A phenylalanine one residue from the C-terminus marked the binding site on the target, the bacterial cupin fold metalloprotein WbuC. It lay in a terminal loop that, with neighbouring loops and a short stretch of strand, presented a mixture of nonpolar and charged side chains to a 66-residue minibinder. All structures and binding outcomes described here were computed estimates, and none was measured.

Target sequence: MRLIDKNQLETLYGQAGQSERLRSHLLLHDSHQDKVQRLLIALVKGSYVDPHYHELPHQWEMFIVMQGQVQVCLYGKDGEIINKFVAGENTTINIVEFSPGDIHSVECLSPRALMMEVKEGPFDPTFAKAFI

Starting binder sequence: GEKRFAARLFRMLKGRYRLVIIVWDEENYQEPLEVFFDYTAEEIAKVKSLDELIEEAIEIAKEKFR

Predicted complex (target, then binder):
């Protein structure tokens, strides 16, 4: 049994605040080869993940926004915004799932946000993100 | 742990290019680190050796993570 308590989450938020990208990760799986990969991501206000997509056919990913608010944008291949919404607390959306090839960006809007990412392994660091 | 490096060059919209240096540690399973080097089409057209561009980018990335 594994418990992730509030002190561990506060440490993760502290690390996010000290990070150049304003976010930090706690991996809950043991290797890049694990079939089910899940991690906690703590973000602070202004953390921005550039528009990107995942190239490999198994690379679906789900974001579960547990605390705070993030803005999610979906883009067409020409860079036009297809969809834009806020997910998390005091919104109607807490779970976002991307299919492989969905071009998306994420921005932390609240002072801090916490989300879980769930994805299918294996994970190849060289195919983590692709850009338009 | 020993740091590993990989390089990928992406042709982006509006004639821009992004060279991504990806850094990870085989022994500490963590999110890979990405270092971006963005170029205009004009800048890329002036590059005489892509291999030398990549080697220089890797050296800069190494200095960031030493």
């Amino acid at each position: 049994m594994r418990l992730i308590d509030k002190n561990q989450l506060e440490t993760l938020y502290g690390q996010a605040g000290q990070s150049e990208r304003l976010r930090s990760h706690l991996l809950l799986h043991d290797s890049h080869q694990d079939k089910v990969q899940r991690l906690l991501i703590a973000l602070v206000k202004g953390s921005y993940v550039d528009p990107h997509y995942h190239e490999l056919p198994h690379q679906w990913e789900m974001f579960i926004v547990m605390q705070g608010q993030v803005q999610v944008c979906l883009y067409g291949k020409d860079g036009e915004i297809i969809n834009k919404f806020v997910a998390g607390e005091n919104t109607t959306i807490n779970i976002v799932e991307f299919s492989p090839g969905d071009i998306h960006s994420v921005e932390c809007l609240s002072p801090r946000a916490l989300m879980m990412e769930v994805k299918e392994g294996p994970f190849d660091p060289t195919f983590a993100k692709a850009f338009i | 742990g020993e740091k590993r490096f990989a390089a990928r060059l992406f042709r982006m919209l509006k004639g821009r290019y992004r060279l991504v240096i990806i850094v990870w540690d085989e022994e500490n399973y963590q999110e890979p680190l990405e270092v971006f080097f963005d170029y205009t089409a004009e800048e890329i057209a002036k590059v005489k050796s892509l291999d030398e561009l990549i080697e220089e980018a890797i050296e800069i990335a190494k200095e960031k993570f030493r």

In the starting model, three binder strands lay against the target's terminal loop, with binder Phe10, Arg18, Val20 and Phe36 gathered around that phenylalanine, Phe131. A binder loop carrying Tyr29 reached a second patch, between target Leu27 and His32. Each variant was made from, and compared with, the best design up to that point, termed the working design.

With tyrosine in place of Arg8 and phenylalanine in place of Arg18, the binder was predicted to bind far worse. Arg8, on the first strand, had formed a salt bridge with target Glu55 and a hydrogen bond to the backbone of target Thr126. Arg18, on the second, had paired with target Asp50 while resting against Phe131. The variant could not be placed reliably on the target, plausibly because neutral rings cannot replace these charge pairs.

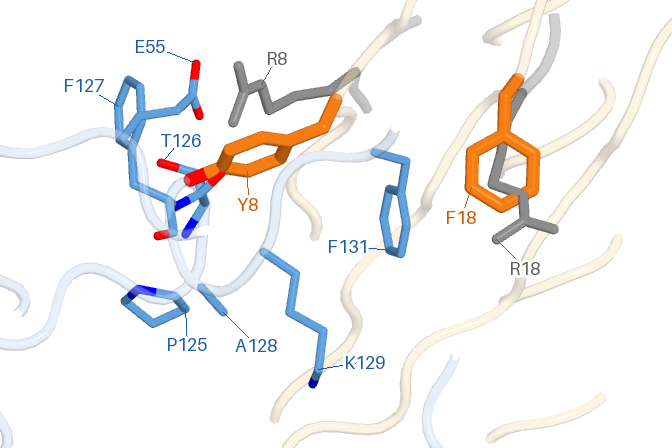
Tyrosine in place of Arg8 and phenylalanine in place of Arg18, overlaid on the earlier pose near target Glu55, Thr126 and Phe131, with old side chains gray, new ones orange and target residues blue. Here and below, any dashes link polar atoms that lie close in one sampled model; some don't hold up in repeat predictions, and the text doesn't count them.

Arginine in place of binder Ile22, together with lysine in place of Glu34, made predicted binding much weaker. Ile22 had packed from the second strand against target Pro125 and Thr126, and Glu34 had formed a salt bridge from the third strand to target Lys129. No dependable complex emerged. Either mutation could have been responsible, since one put a charge into a packing position and the other set a positive side chain opposite a lysine.

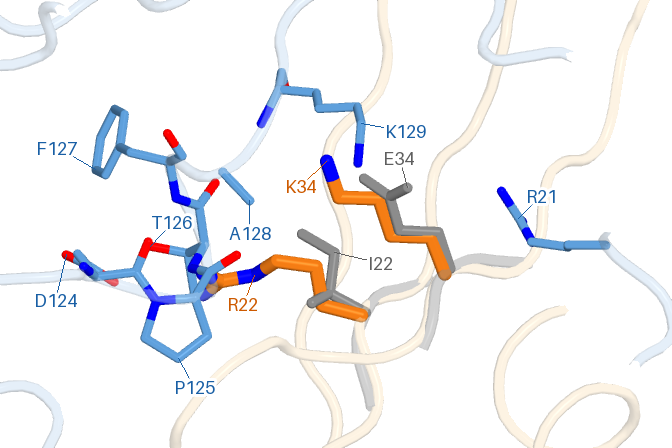
Arginine in place of Ile22 and lysine in place of Glu34, overlaid on the earlier pose near target Pro125, Thr126 and Lys129.

A variant with threonine in place of Glu31 and tyrosine in place of Phe36 left predicted binding about the same, and was not retained. In the binder loop, Glu31 had lain against target His25, whereas the shorter threonine only grazed His25 and Leu27. On the third strand, tyrosine preserved the contact with target Phe131 and also reached Arg21. A small loss and a small gain may have cancelled, or both mutations may have been neutral.

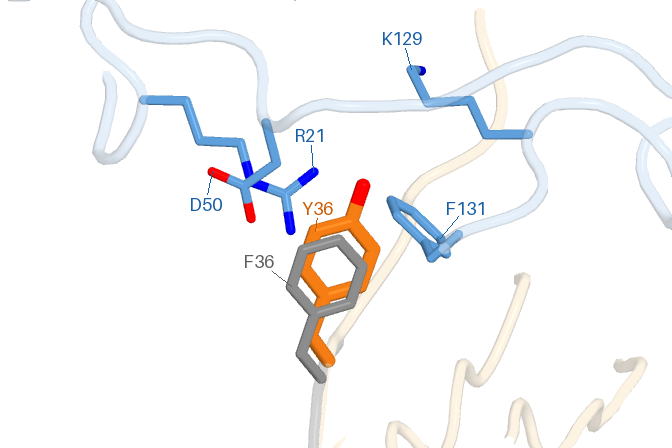
Tyrosine in place of Phe36, with target Arg21, Asp50, Lys129 and Phe131.

For leucine in place of binder Phe10 and glutamate in place of Pro32, the predicted effect was strongly negative. Phe10 had covered target Ala130 and Phe131 from the first strand, and Pro32 had sat against target Phe123 and Pro125. The new arrangement was too uncertain to interpret. Leucine offers less flat surface than a ring, however, and glutamate would have brought charge and flexibility to a nonpolar loop contact.

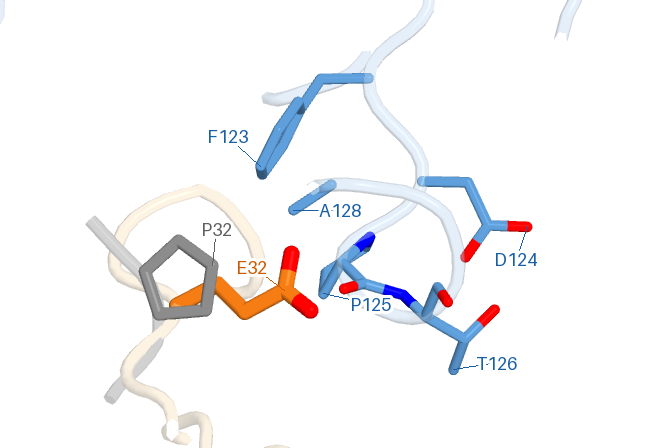
Glutamate in place of Pro32, overlaid on the earlier pose near target Phe123, Asp124 and Pro125.

With valine in place of Ala6 and isoleucine in place of Val20, the binder was predicted to bind better. On the first strand, Ala6 had touched target Thr126, while valine met Pro125 instead. On the second, isoleucine kept the contact with target Phe131. Elsewhere, binder Ile22 reached target Ala128 and binder Glu31 gained a hydrogen bond to target His25, although some packing was lost, including that of binder Pro32 on target Pro125. Slightly larger nonpolar side chains may have improved the fit of the sheet, but their contributions were not separated. Both mutations entered the working design.

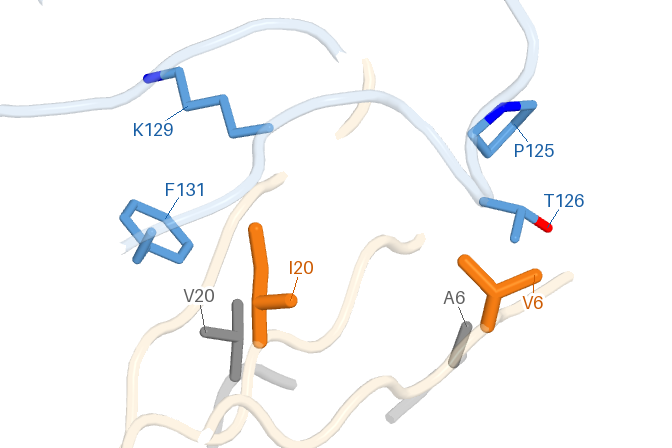
Valine in place of Ala6 and isoleucine in place of Val20, with target Pro125, Thr126 and Phe131.

Alanine in place of binder Val6, combined with glutamine in place of Tyr29, weakened predicted binding. Alanine returned from target Pro125 to Thr126. Tyr29 had spread across target Leu27 and the loop from His29 to His32, hydrogen bonding to His29, but glutamine engaged only Asp30, through packing and a hydrogen bond to its backbone. This narrow polar contact was probably a poor substitute for a ring, though the reversion may also have contributed.

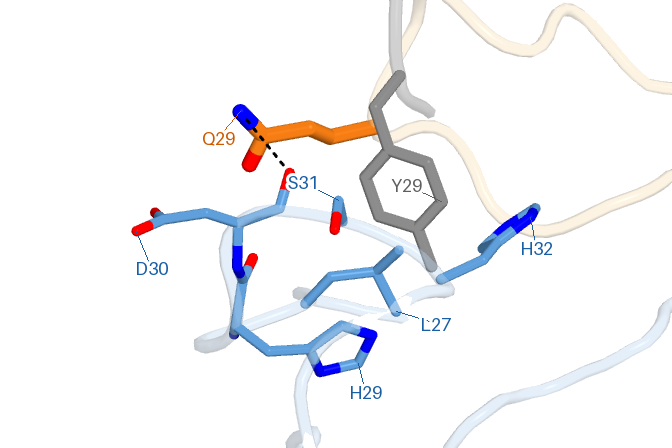
Glutamine in place of Tyr29, with target Leu27 and His29 to His32.

A variant carrying alanine in place of Val6 and proline in place of Leu13 was predicted to bind much worse. Val6 had met target Pro125, and Leu13 had lain against target Asp78 and Ile132. The model gave no trustworthy placement. Proline lacks the backbone amide hydrogen used in strand pairing, so it may have distorted the binder's first strand.

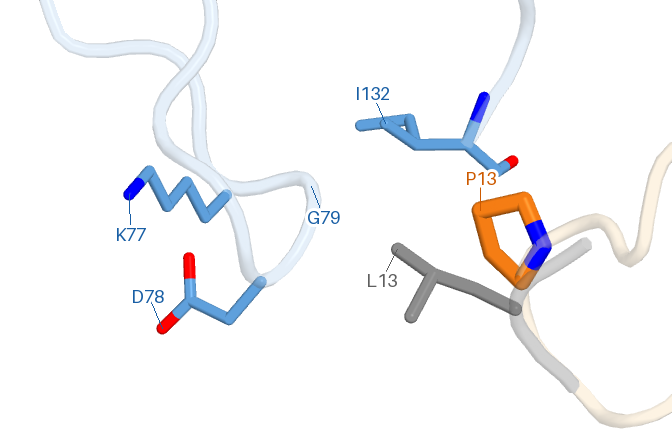
Proline in place of Leu13, overlaid on the earlier pose near target Asp78 and Ile132.

Isoleucine in place of binder Val6 and lysine in place of Glu34 had a large negative predicted effect. The contacts at stake were with target Pro125 and Lys129, respectively, and what replaced them could not be established. Lysine at position 34 had now appeared in two poor variants, which suggested repulsion from target Lys129, without excluding crowding by the isoleucine.

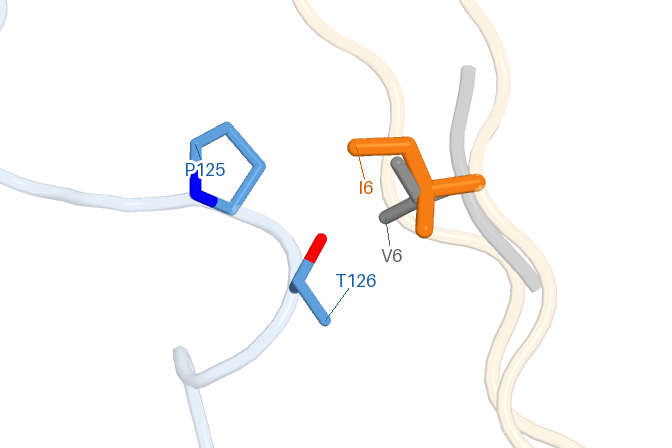
Isoleucine in place of Val6, overlaid on the earlier pose near target Pro125 and Thr126.

When the binder carried methionine in place of Phe10 and threonine in place of Tyr29, predicted binding was far weaker. The mutations removed one ring from target Ala130 and Phe131 and another from the target loop around His29. No convincing binding mode remained, perhaps because neither flexible methionine nor short threonine could supply a broad, rigid face.

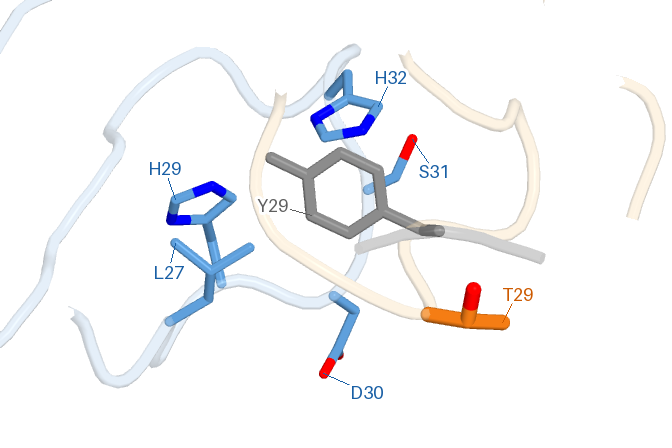
Threonine in place of Tyr29, with target Leu27 and His29 to His32.

Leucine in place of binder Arg18, with threonine in place of Gln30, greatly weakened predicted binding. Gln30, in the loop, had only brushed target Leu27, whereas Arg18 had engaged both target Asp50 and Phe131. Although the variant's position was unresolved, loss of the arginine seemed the likelier cause, since leucine can pack on a ring but cannot pair with a carboxylate.

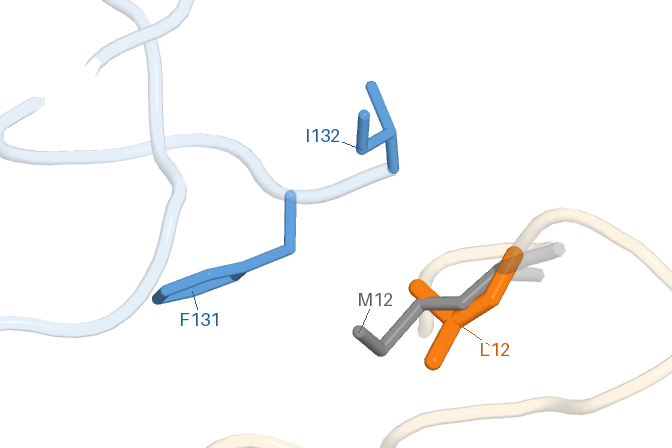
Leucine in place of Met12, with target Phe131 and Ile132.



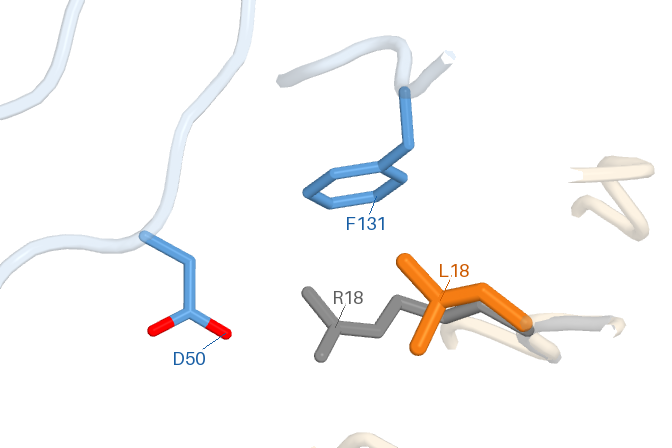
Leucine in place of Arg18, overlaid on the earlier pose near target Asp50 and Phe131.

Immediately before that variant, leucine in place of binder Met12 and valine in place of Ile20 had been tried on the same working design, and predicted binding was weaker. Leucine, on the first strand, still touched target Phe131 and Ile132, and valine still touched Phe131, so the local contacts did not explain the result. Farther away, binder Val6 and Ile22 shifted from target Pro125 to Thr126, suggesting a subtly different seating of the sheet.

With arginine in place of Ile22 and tyrosine in place of Gln30, the binder was predicted to bind far worse. Ile22 had rested on target Pro125 and Ala128, while Gln30 had made only a glancing contact with Leu27. The complex could not be modelled with confidence. As in the earlier variant with Arg22, a long charged side chain probably suited this nonpolar patch poorly, though the bulkier loop residue may have added to the cost.

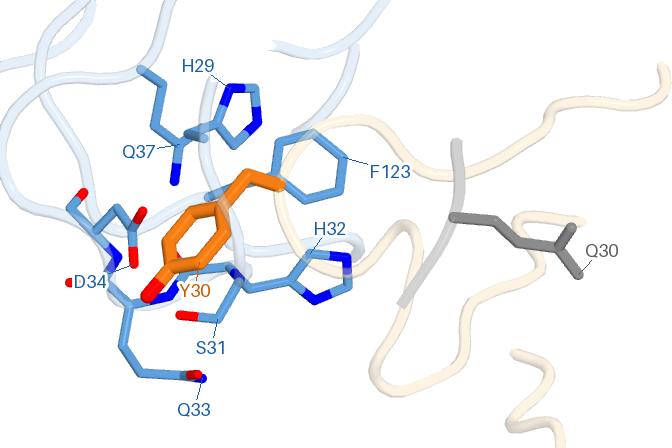
Tyrosine in place of Gln30, overlaid on the earlier pose near target His29, His32 and Phe123.

The predicted effect of proline in place of binder Leu13 and aspartate in place of Tyr29 was strongly negative. Leu13 had contacted target Asp78 and Ile132, and Tyr29 had covered the loop containing target Asp30. No reliable new contacts could be read. Proline may again have disturbed the strand, while aspartate exchanged a ring for a negative charge near an acidic target residue.

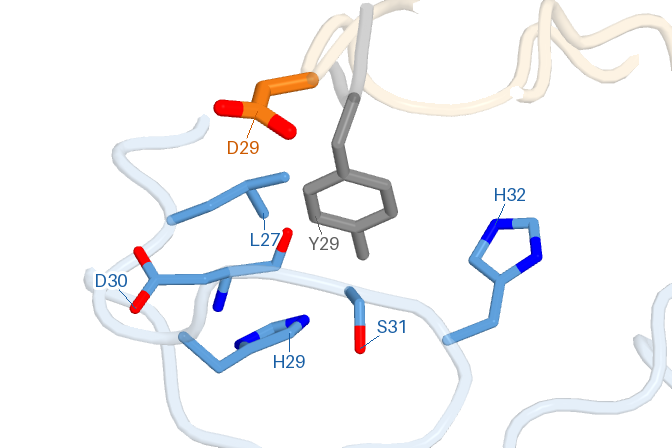
Aspartate in place of Tyr29, overlaid on the earlier pose near target Leu27 and His29 to His32.

Lysine in place of both Tyr29 and Glu31 in the binder loop gave much weaker predicted binding. In the working design, Glu31 had formed a salt bridge with target Arg21 and a hydrogen bond with His25. The variant found no well-defined position, which was consistent with losing the ring at 29, reversing the charge opposite target Arg21, or both.

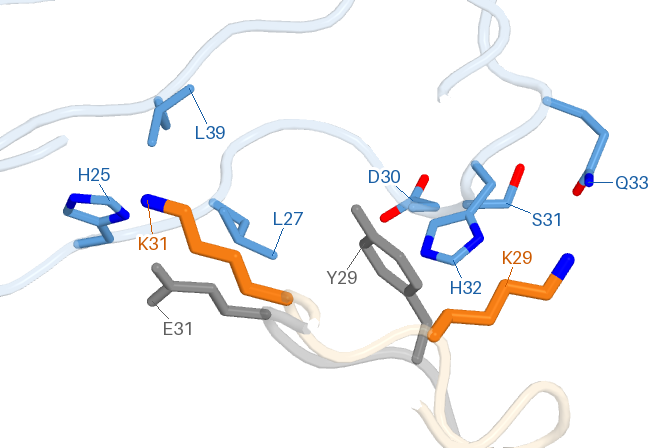
Lysine in place of Tyr29 and Glu31, overlaid on the earlier pose near target His25, Leu27, Asp30 and His32.

A variant with phenylalanine in place of Leu13 and valine in place of Glu31 was predicted to bind much worse. Phenylalanine retained target Asp78 and Ile132 and added Gly79. Valine still touched target His25 but lost the hydrogen bond, the salt bridge to Arg21 and the packing on Leu27. These losses may have mattered, yet threonine at 31 had been tolerated in an earlier background. The ring at 13, or the accompanying loss of binder Val6 from target Pro125, could therefore share the blame.

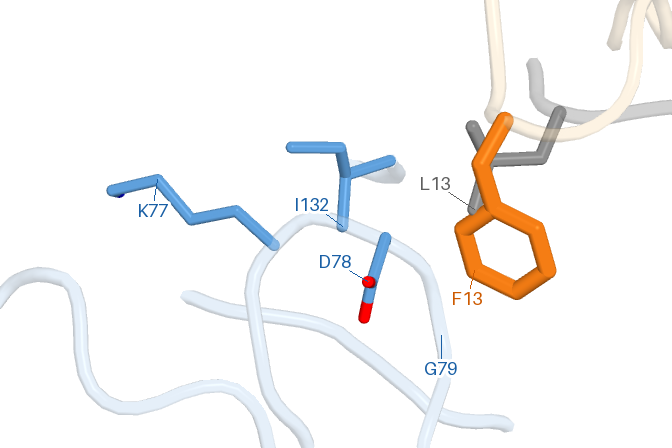
Phenylalanine in place of Leu13, with target Lys77, Asp78, Gly79 and Ile132.

Phenylalanine in place of binder Tyr29, together with histidine in place of Phe36, made predicted binding stronger. Phenylalanine covered target Leu27 and His29 to His32 as tyrosine had, but without the hydrogen bond to His29, suggesting that the ring mattered more than the hydroxyl. Histidine maintained the contact with target Phe131, and binder Pro32 newly reached target His32. These modest differences did not clearly explain the gain or assign it to either mutation. Both were carried forward.

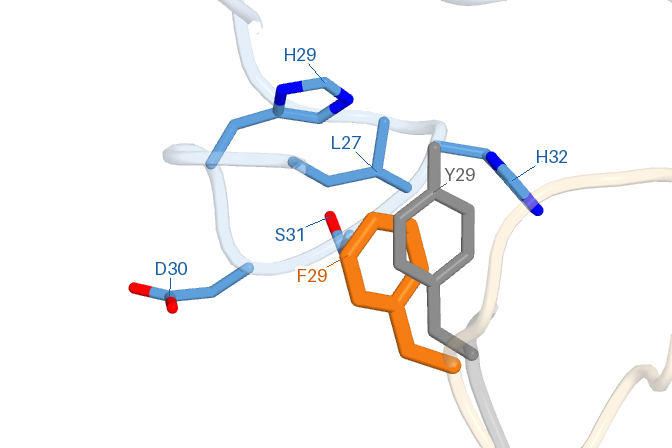
Phenylalanine in place of Tyr29, with target Leu27 and His29 to His32.

That variant was the best design overall. It differed from the start by Val6, Ile20, Phe29 and His36, had a confidently modelled interface and was predicted to bind far better.

Final binder sequence: GEKRFVARLFRMLKGRYRLIIIVWDEENFQEPLEVHFDYTAEEIAKVKSLDELIEEAIEIAKEKFR

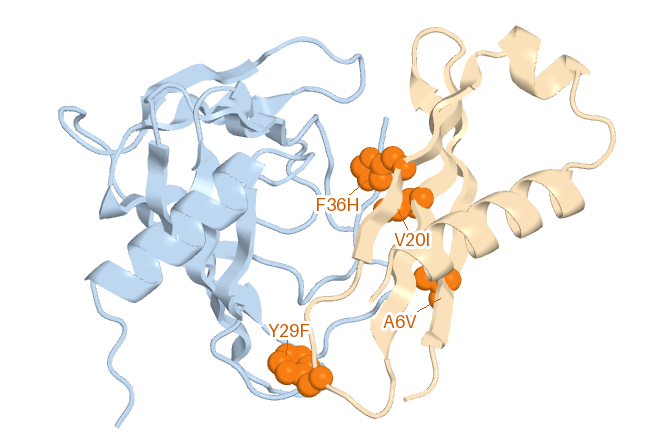
The whole final complex, with the target pale blue, the binder pale orange and the side chains that differ from the start as orange spheres.

Taken together, the predictions favoured a largely nonpolar sheet against the target's terminal loop, although the paired mutations left each positional preference an inference. Target Phe131 and its neighbours were best covered by binder Phe10, Met12, Leu13 and Ile20, with a ring such as histidine at 36. The stretch from target Phe123 to Ala128 suited the compact nonpolar binder residues Val6, Ile22 and Pro32, while the loop around target His29 favoured an aromatic ring at binder position 29, with no need for a hydroxyl. Around this packing, the preferred designs kept complementary charges, with binder Arg8 and Arg18 facing target Glu55 and Asp50, and binder Glu34 and, less certainly, Glu31 facing target Lys129 and Arg21. The predictions argued against removing those arginines, reversing those glutamates, adding charge at binder positions 22, 29 or 32, giving up the rings at 10 and 29, or placing proline in the strand at 13.